Designing an antibody Fv against ferrous iron transport protein A

The target is ferrous iron transport protein A from Oscillospiraceae, or possibly one domain of it: MITTADRLAPGESGYIEKLLVSGARRSRLLDLGLTPGALLTAGVSSPFGDPVTVTVRGCTVGLRRSQAKSIRLAVRK

The starting Fv, with its heavy chain (HC) and light chain (LC) each numbered sequentially: VH: DVQLQESGPSLVKPSQTLSLTCSVTGDTSELDDWSWIRKFPGNRLEYMGYVFNPDDISYNPSLKSRISITRDTSKNQYYLDLNSVTTEDTATYYCANGPGYYWGQGTLVTVSA VL: DIVLTQSPATLSVTPGNSVSLSCRASQSVEYALHWYQQKSHESPRLLIKYAELRASGIPSRFSGSGSGTDFTLSINSVETEDFGMYFCQQGAQEPYTFGGGTKLEIK

This is the structural model for those sequences.
């Protein structure tokens, strides 16, 4: 199942499949450790989902909703 | 479901351009990556490149000077051009959706004088 | 480029027995390792994505495991329809690459 990081419920995980941005926006996500093939877990966050919190390789990062929408995932069932 | 179909010539002469079309039918609403992959004699697979919506295109560096991948979204068609072919480009060519959820049937292209 | 080494090159098995196929990457691909089956005269078919996720319609006798550099495709109780070629592919680093394949054949 494929979705984006902003659509995960708290505690759900997915494998990062693709970053849907290029240039500096892409580089910023890569610098945060959001790389293809990594396992991303949605954190406990506000019901409104902004910021979106995610954990990758044990590090928790707050993302703007627009950033989270740019991270395509293969969702674990 | 989604179906992919490759079309184009089965025989191309050396130094010419190999041109193939991938026609996609079915529900593509969740699909945005389209790639070309070829299989050489002897079962070696090579990822050639892809087009990602809306404007992201990536080529295997080994082919970068010779390859072009384009699309016509109104027709749901994706195109491969490979310039200056040699007999070493003889292979079965596949189009595929993005991490490989769907593959075309493949088309054998022979490069021969 | 990331090199994927598949072993064994050929695996002979009597139907009903179980087998494991190996794929090793020259550097970590984390979980971005996919498995395909290709039978004679057919297109490749996705079996497993992201090391462990079974693709839609794939029988439960197929399973995948591993992360980083070492990956395994397991087939429990091999059926006659399972004979053919099996390829791994990494999607972590462009250019994406495939392993050389394992041929699963009847013993």
């Amino acid at each position: 199942m494929i979705t984006t990081a902003d659509r995960l419920a708290p505690g759900e995980s997915g494998y990062i499949e693709k970053l849907l941005v290029s240039g500096a926006r892409r580089s910023r996500l890569l610098d945060l450790g959001l790389t293809p093939g990594a396992l991303l877990t949605a954190g406990v966050s506000s019901p409104f989902g902004d910021p979106v919190t995610v954990t990758v390789r044990g590090c928790t990062v707050g993302l703007r909703r627009s950033q989270a929408k740019s991270i395509r995932l293969a969702v674990r069932k | 479901d989604v179906q992919l179909q490759e079309s184009g010539p089965s025989l191309v002469k050396p130094s010419q351009t190999l041109s193939l079309t991938c026609s996609v039918t079915g529900d593509t609403s969740e699909l945005d990556d389209w790639s070309w992959i070829r299989k050489f004699p002897g079962n070696r697979l090579e990822y050639m490149g892809y087009v990602f919506n809306p404007d992201d295109i990536s080529y295997n560096p080994s082919l970068k000077s010779r390859i072009s991948i384009t699309r016509d979204t109104s027709k749901n068609q994706y195109y491969l051009d490979l310039n200056s072919v040699t007999t070493e480009d003889t292979a079965t060519y596949y189009c595929a959706n993005g991490p490989g959820y769907y593959w075309g049937q493949g088309t054998l292209v022979t490069v021969s004088a | 480029d990331i090199v994927l080494t598949q072993s064994p090159a050929t695996l002979s098995v009597t139907p009903g027995n179980s087998v494991s196929l190996s794929c090793r990457a020259s550097q970590s691909v984390e979980y971005a390792l996919h498995w395909y089956q290709q039978k004679s005269h057919e297109s490749p078919r996705l079996l497993i994505k992201y090391a462990e996720l079974r693709a839609s319609g794939i029988p439960s006798r197929f399973s995948g495991s591993g992360s980083g550099t070492d990956f395994t495709l397991s087939i429990n109780s091999v059926e006659t329809e399972d004979f053919g070629m099996y390829f791994c592919q990494q999607g972590a680093q462009e250019p994406y690459t495939f392993g050389g394949g394992t041929k699963l054949e009847i013993k």

Every structure and binding outcome here is predicted by computer, and none is measured.

What do HC Tyr101→Asp and LC Leu53→Tyr do to the starting design? By the model, this candidate is far less likely to bind. It has no reliable pose, so its contacts cannot be read. Originally, HC Tyr101 in CDR-H3 grazes the target's Glu17, and LC Leu53 in CDR-L2 rests against the target's Tyr15 and Ala74. Aspartate may be repelled by Glu17, and tyrosine may be too bulky for the leucine's place, but the effects cannot be separated. The start remains the working design.

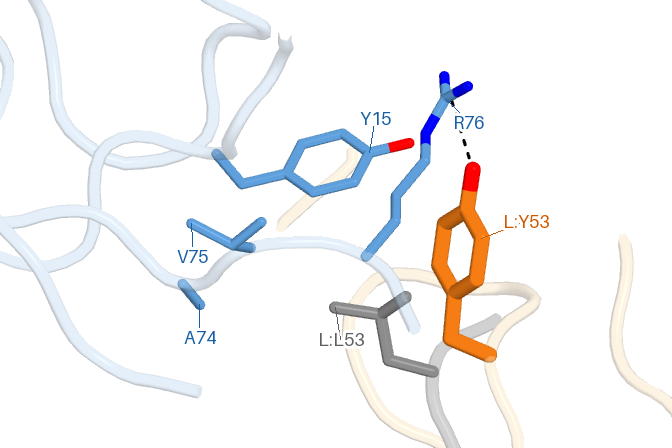
LC Leu53→Tyr beside target Tyr15, Ala74, Val75 and Arg76, with the old side chain gray, the new one orange and target residues blue. Here and below, any dashes link polar atoms that lie close in one sampled model; the text follows the consensus of the predictions, so the two can differ.

How does a candidate with HC Ser58→Asp and HC Pro99→Glu compare? Its predicted chance of binding is about the same. Position 58 in CDR-H2 has no lasting contact with the target as either residue. In CDR-H3, the proline only brushes the target's Glu17, whereas the glutamate packs against it and brings two negative charges close. Added contact may offset the repulsion. Neither mutation is kept.

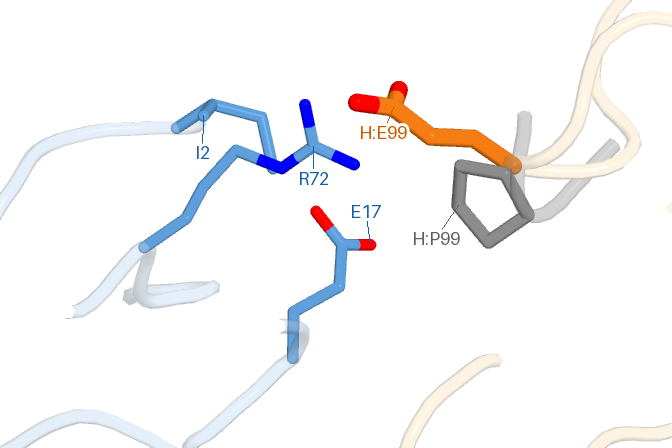
HC Pro99→Glu with target Ile2, Glu17 and Arg72.

What happens with HC Glu30→Ile and HC Tyr101→Val? The model finds binding about as likely as before. HC Glu30 in CDR-H1 loses a faint touch on the target's Arg72, and HC Tyr101 loses one on the target's Glu17. Neither replacement makes steady contact, and HC Asp33 now lies near the like charge of Glu17. Such marginal contacts seem to cost little when lost. The working design is unchanged.

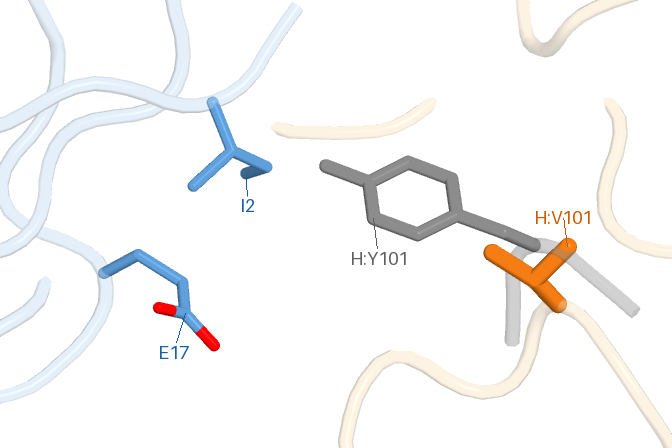
HC Tyr101→Val with target Ile2 and Glu17.

What about HC Thr28→Ile together with LC Gly91→Ala? This candidate is more likely to bind, by the model. The contacts do not explain why: HC position 28 in CDR-H1 has no steady hold on the target before or after, and LC position 91 in CDR-L3 just skims the target's Pro36 either way. Alanine is less flexible than glycine and might steady the loop, but that is a guess, and either mutation could be responsible. Both enter the working design.

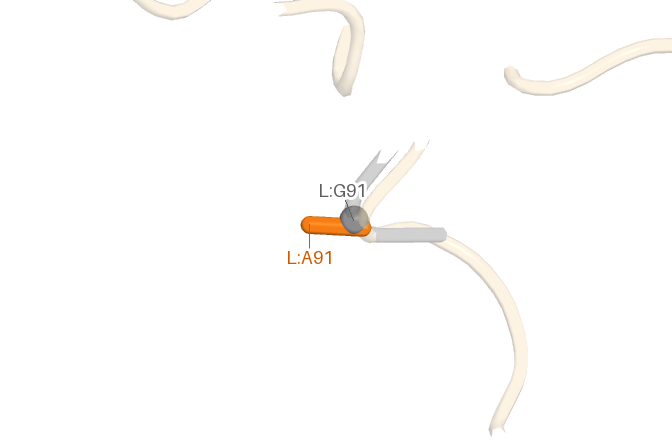
LC Gly91→Ala, with no target residue near enough to be drawn.

Where do HC Leu31→Asp and HC Tyr101→Ala lead? Binding becomes less likely in the prediction. In the current working design, HC Tyr101 packs against the target's Glu17 and hydrogen-bonds to it, and alanine is too short to do either. In CDR-H1, HC Asp31 gains a hydrogen bond involving backbone to the target's Arg72, where leucine had no steady contact, but neighboring HC Asp32 loses its salt bridge to that arginine. The new bond apparently fails to cover these losses, and the candidate is dropped.

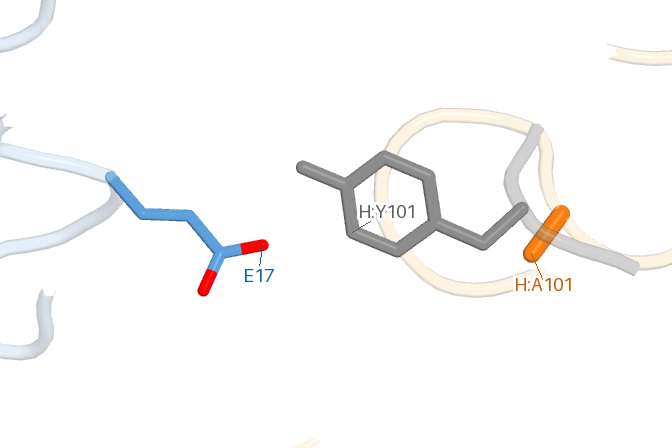
HC Tyr101→Ala with target Glu17.

How does the model judge HC Phe52→Gln with LC Tyr50→Pro? It sees little change in the likelihood of binding. HC Phe52 in CDR-H2 lies against the target's Lys18 and Leu20; glutamine keeps the Leu20 contact and hydrogen-bonds to Lys18. LC Tyr50 in CDR-L2 covers the target's Tyr15, Glu17 and Ala74, while proline reaches only Tyr15. Elsewhere, HC Glu30 and HC Asp33 form salt bridges with the target's Arg7 and Lys18, and HC Pro99 meets the target's Ile2. The HC Tyr101 hydrogen bond disappears, as does some CDR-L1 packing. Gains and losses seem to cancel, and the working design stands.

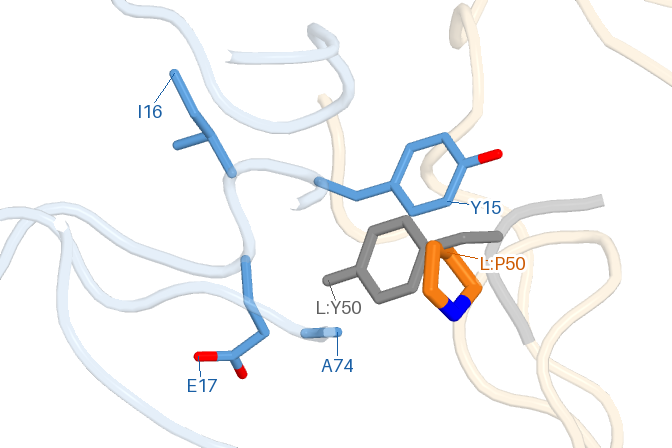
LC Tyr50→Pro with target Tyr15, Ile16, Glu17 and Ala74.

What follows from HC Glu30→Trp and LC Tyr31→Val? The predicted likelihood of binding falls sharply. The model cannot place this candidate with confidence. In the working design, HC Glu30 hardly reaches the target's Met1 and Ile2, but LC Tyr31 in CDR-L1 packs against the target's Tyr15 and Leu39 and makes a backbone-to-backbone hydrogen bond with its Gly37. A short, branched valine could disturb that arrangement, although the bulky tryptophan may also be at fault. Both are discarded.

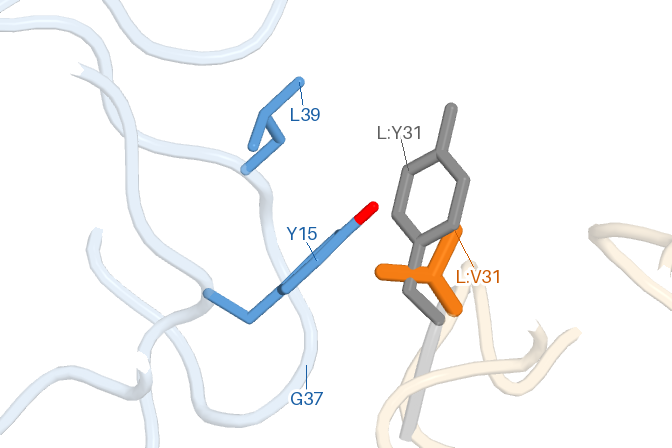
LC Tyr31→Val, laid onto the earlier design's pose, with target Tyr15, Gly37 and Leu39.

How does the pairing of LC Tyr31→Leu and LC Glu52→Asp fare? It is much less likely to bind, according to the model. No trustworthy pose emerges. LC Glu52 in CDR-L2 had packed against and hydrogen-bonded to the target's Tyr15, while forming a salt bridge with its Arg76. Aspartate keeps the charge with less reach, and leucine lacks the flat ring of LC Tyr31. Changing both neighbors of Tyr15 may unsettle this patch. The working design stays.

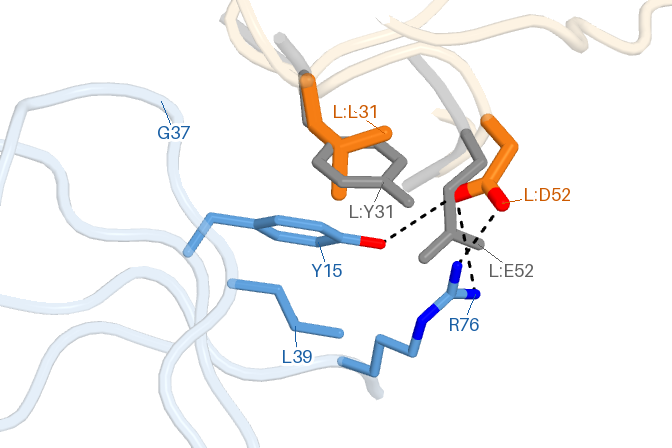
LC Tyr31→Leu and LC Glu52→Asp with target Tyr15, Gly37, Leu39 and Arg76.

What is the effect of HC Tyr101→Pro and LC Tyr31→Phe? The model rates the candidate less likely to bind. LC Phe31 preserves the packing on the target's Tyr15 and Leu39 and the backbone bond to its Gly37. HC Pro101, however, gives up the hydrogen bond and packing at the target's Glu17. That is the more visible cause, though the hydroxyl missing from LC position 31 could matter too. Neither is carried forward.

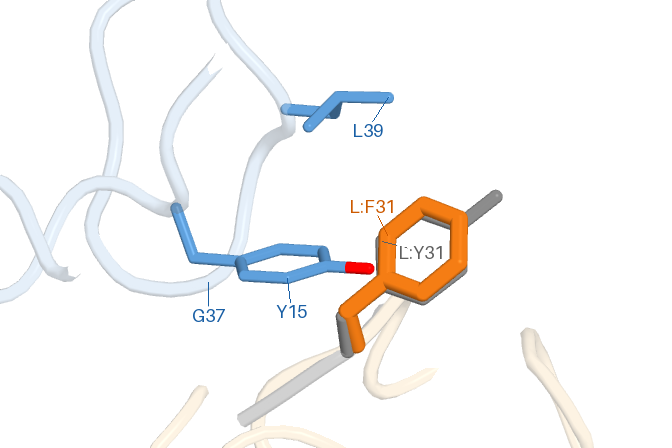
LC Tyr31→Phe with target Tyr15, Gly37 and Leu39.

And HC Tyr101→Val combined with LC Leu53→Ile? This pair is less likely to bind, by the model. Isoleucine sits against the target's Tyr15 and Ala74 as leucine does, while valine loses hold of the target's Glu17. The same valine was tolerated earlier, when HC Tyr101 merely grazed Glu17, which suggests that its cost depends on how engaged the tyrosine is. The branching of isoleucine may also contribute. The candidate is set aside.

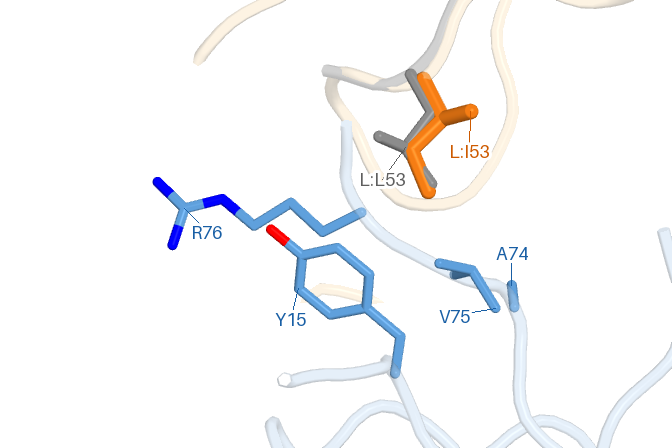
LC Leu53→Ile with target Tyr15, Ala74, Val75 and Arg76.

What comes of LC Tyr50→Met and LC Glu52→Leu? Predicted binding becomes more likely. Methionine keeps the packing on the target's Tyr15 and Glu17 but leaves its Ala74, which LC Lys49 in the framework now contacts. Leucine only skims the target's Tyr15 and Arg76, giving up the glutamate's hydrogen bond and salt bridge. HC Asp33 gains packing on the target's Lys18 and LC Glu30 on its Gly37, while LC Tyr31 leaves its Leu39. A flexible methionine and one less charge may let the surfaces settle together, and exposed salt bridges often contribute little, but neither mutation can be credited alone. This becomes the working design.

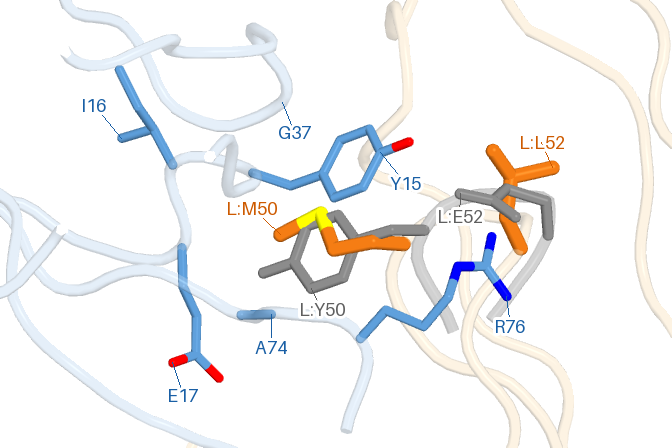
LC Tyr50→Met and LC Glu52→Leu with target Tyr15, Ile16, Glu17, Gly37, Ala74 and Arg76.

How do LC Lys49→Asn and LC Ala92→Leu perform? The model makes this candidate far less likely to bind. The shorter asparagine reduces the lysine's packing on the target's Ala74 to a light touch, while leucine in CDR-L3 presses against the target's Pro36, which alanine only brushed. The HC gains contacts with the target's Arg7, Leu20 and Val21. Meanwhile LC Tyr31 loses its backbone bond to the target's Gly37, LC Glu30 leaves the target's Ala38, and LC Leu53 leaves the target's Tyr15. The Fv appears to shift at the expense of its LC grip, and the mutations are not kept.

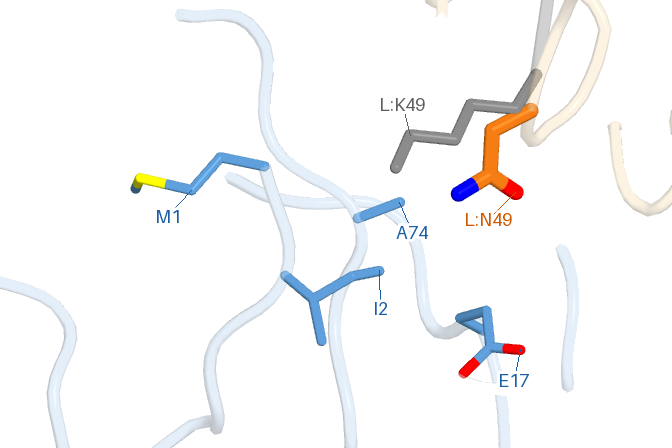
LC Lys49→Asn with target Met1, Ile2, Glu17 and Ala74.

What does the model make of HC Asp33→Ser and LC Leu53→Val? Binding is much less likely. The complex has no dependable pose. In the working design, HC Asp33 in CDR-H1 packs against the target's Lys18 and forms a salt bridge with its Arg72, and LC Leu53 spans the target's Tyr15, Ala74, Val75 and Arg76. Serine has no charge and valine has less reach, so both chains may lose their footing together. The working design is retained.

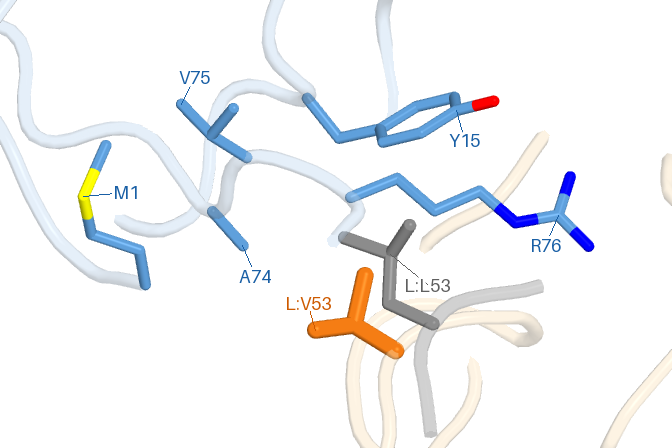
LC Leu53→Val with target Met1, Tyr15, Ala74, Val75 and Arg76.

What changes with HC Tyr50→Arg and LC Tyr31→Lys? The chance of binding drops steeply in the model. HC Tyr50 in CDR-H2 had grazed the target's Lys18, and arginine finds no steady partner. LC Lys31 still packs against the target's Tyr15 and keeps the backbone bond to its Gly37, now packing there too. Yet the salt bridge from HC Asp33 to the target's Arg72 is lost, along with LC Lys49 packing on the target's Ala74 and LC Leu53 on its Tyr15. Extra positive charge may suit this lysine- and arginine-bearing surface poorly. The candidate is dropped.

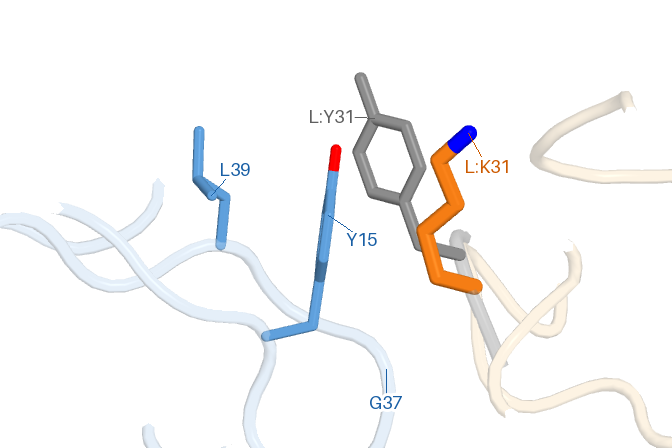
LC Tyr31→Lys with target Tyr15, Gly37 and Leu39.

Where does HC Asp33→Ser with LC Lys49→His leave the design? It is less likely to bind, the model predicts. Histidine maintains the packing on the target's Ala74, and LC Met50 joins it there. Serine makes only slight contact with the target's Lys18 and Arg72, so the salt bridge is gone. Both candidates carrying this serine lose ground, which suggests that the acid matters, though it is never changed alone. The working design holds.

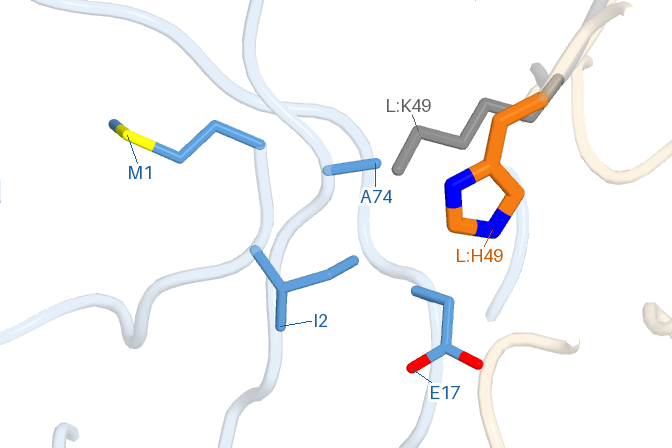
LC Lys49→His with target Met1, Ile2, Glu17 and Ala74.

What results from LC Tyr31→His and LC Leu52→Asp? By the model, the candidate is less likely to bind. Histidine keeps the backbone bond to the target's Gly37 and the packing on its Tyr15, adding packing on the first and a hydrogen bond to the second. Aspartate forms a salt bridge with the target's Arg76, which leucine only skimmed, and the HC gains contacts with the target's Leu20 and Ser22. But LC Leu53 comes away from the target's Tyr15 and Val75, and LC Glu30 from its Ala38. The new polar bonds seem not to repay the lost packing, and neither mutation is kept.

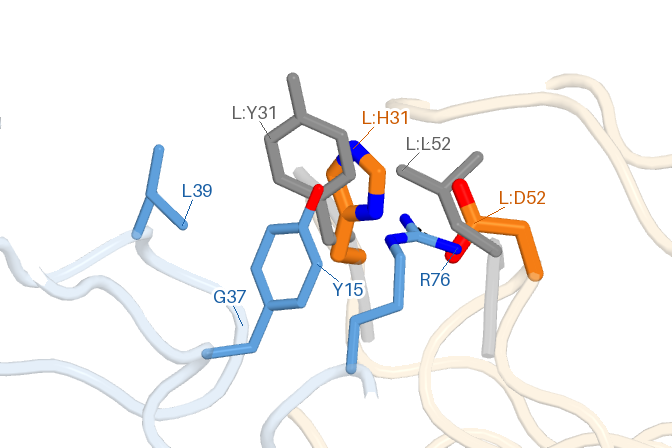
LC Tyr31→His and LC Leu52→Asp with target Tyr15, Gly37, Leu39 and Arg76.

The best design overall carries HC Thr28→Ile, LC Gly91→Ala, LC Tyr50→Met and LC Glu52→Leu. By the model, it is far more likely to bind than the start, and its interface is predicted with confidence.

Its sequence is: VH: DVQLQESGPSLVKPSQTLSLTCSVTGDISELDDWSWIRKFPGNRLEYMGYVFNPDDISYNPSLKSRISITRDTSKNQYYLDLNSVTTEDTATYYCANGPGYYWGQGTLVTVSA VL: DIVLTQSPATLSVTPGNSVSLSCRASQSVEYALHWYQQKSHESPRLLIKMALLRASGIPSRFSGSGSGTDFTLSINSVETEDFGMYFCQQAAQEPYTFGGGTKLEIK

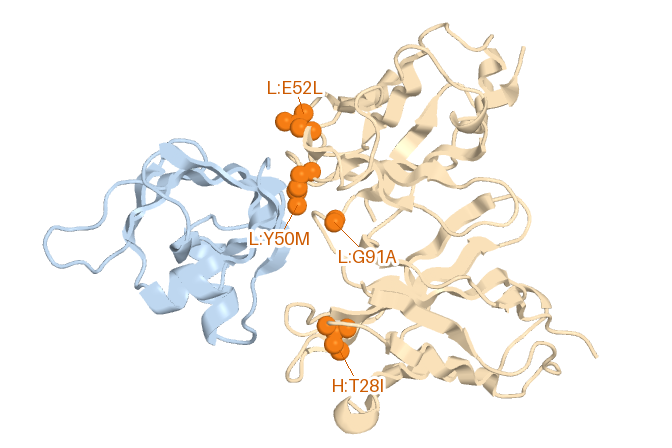
The final complex, with the target pale blue, the binder pale orange and side chains that differ from the start as orange spheres.

The predictions favor mostly nonpolar packing around the target's Tyr15 and Ala74. That means leucine at LC 53, methionine at LC 50, a side chain at LC 49 able to reach Ala74, and tyrosine at LC 31 with its backbone bonded to the target's Gly37. An uncharged leucine suits LC 52, where a salt bridge to the target's Arg76 appears dispensable. Around this patch, the favored design has acids at HC 32 and HC 33 for the target's Arg72 and at LC 30 for its Arg57. HC Tyr101 hydrogen-bonds to the target's Glu17, and HC Phe52 covers its Lys18 and Leu20, though a candidate with glutamine there does about as well.

Because mutations come in pairs, the cautions are inferences. The predictions argue against replacing LC Tyr31 or LC Leu53, removing the charge of HC Asp33, shrinking HC Tyr101 once it engages Glu17, or adding positive charge near the target's basic residues. They also disfavor new polar bonds that come at the cost of the LC's packing around the target's Tyr15.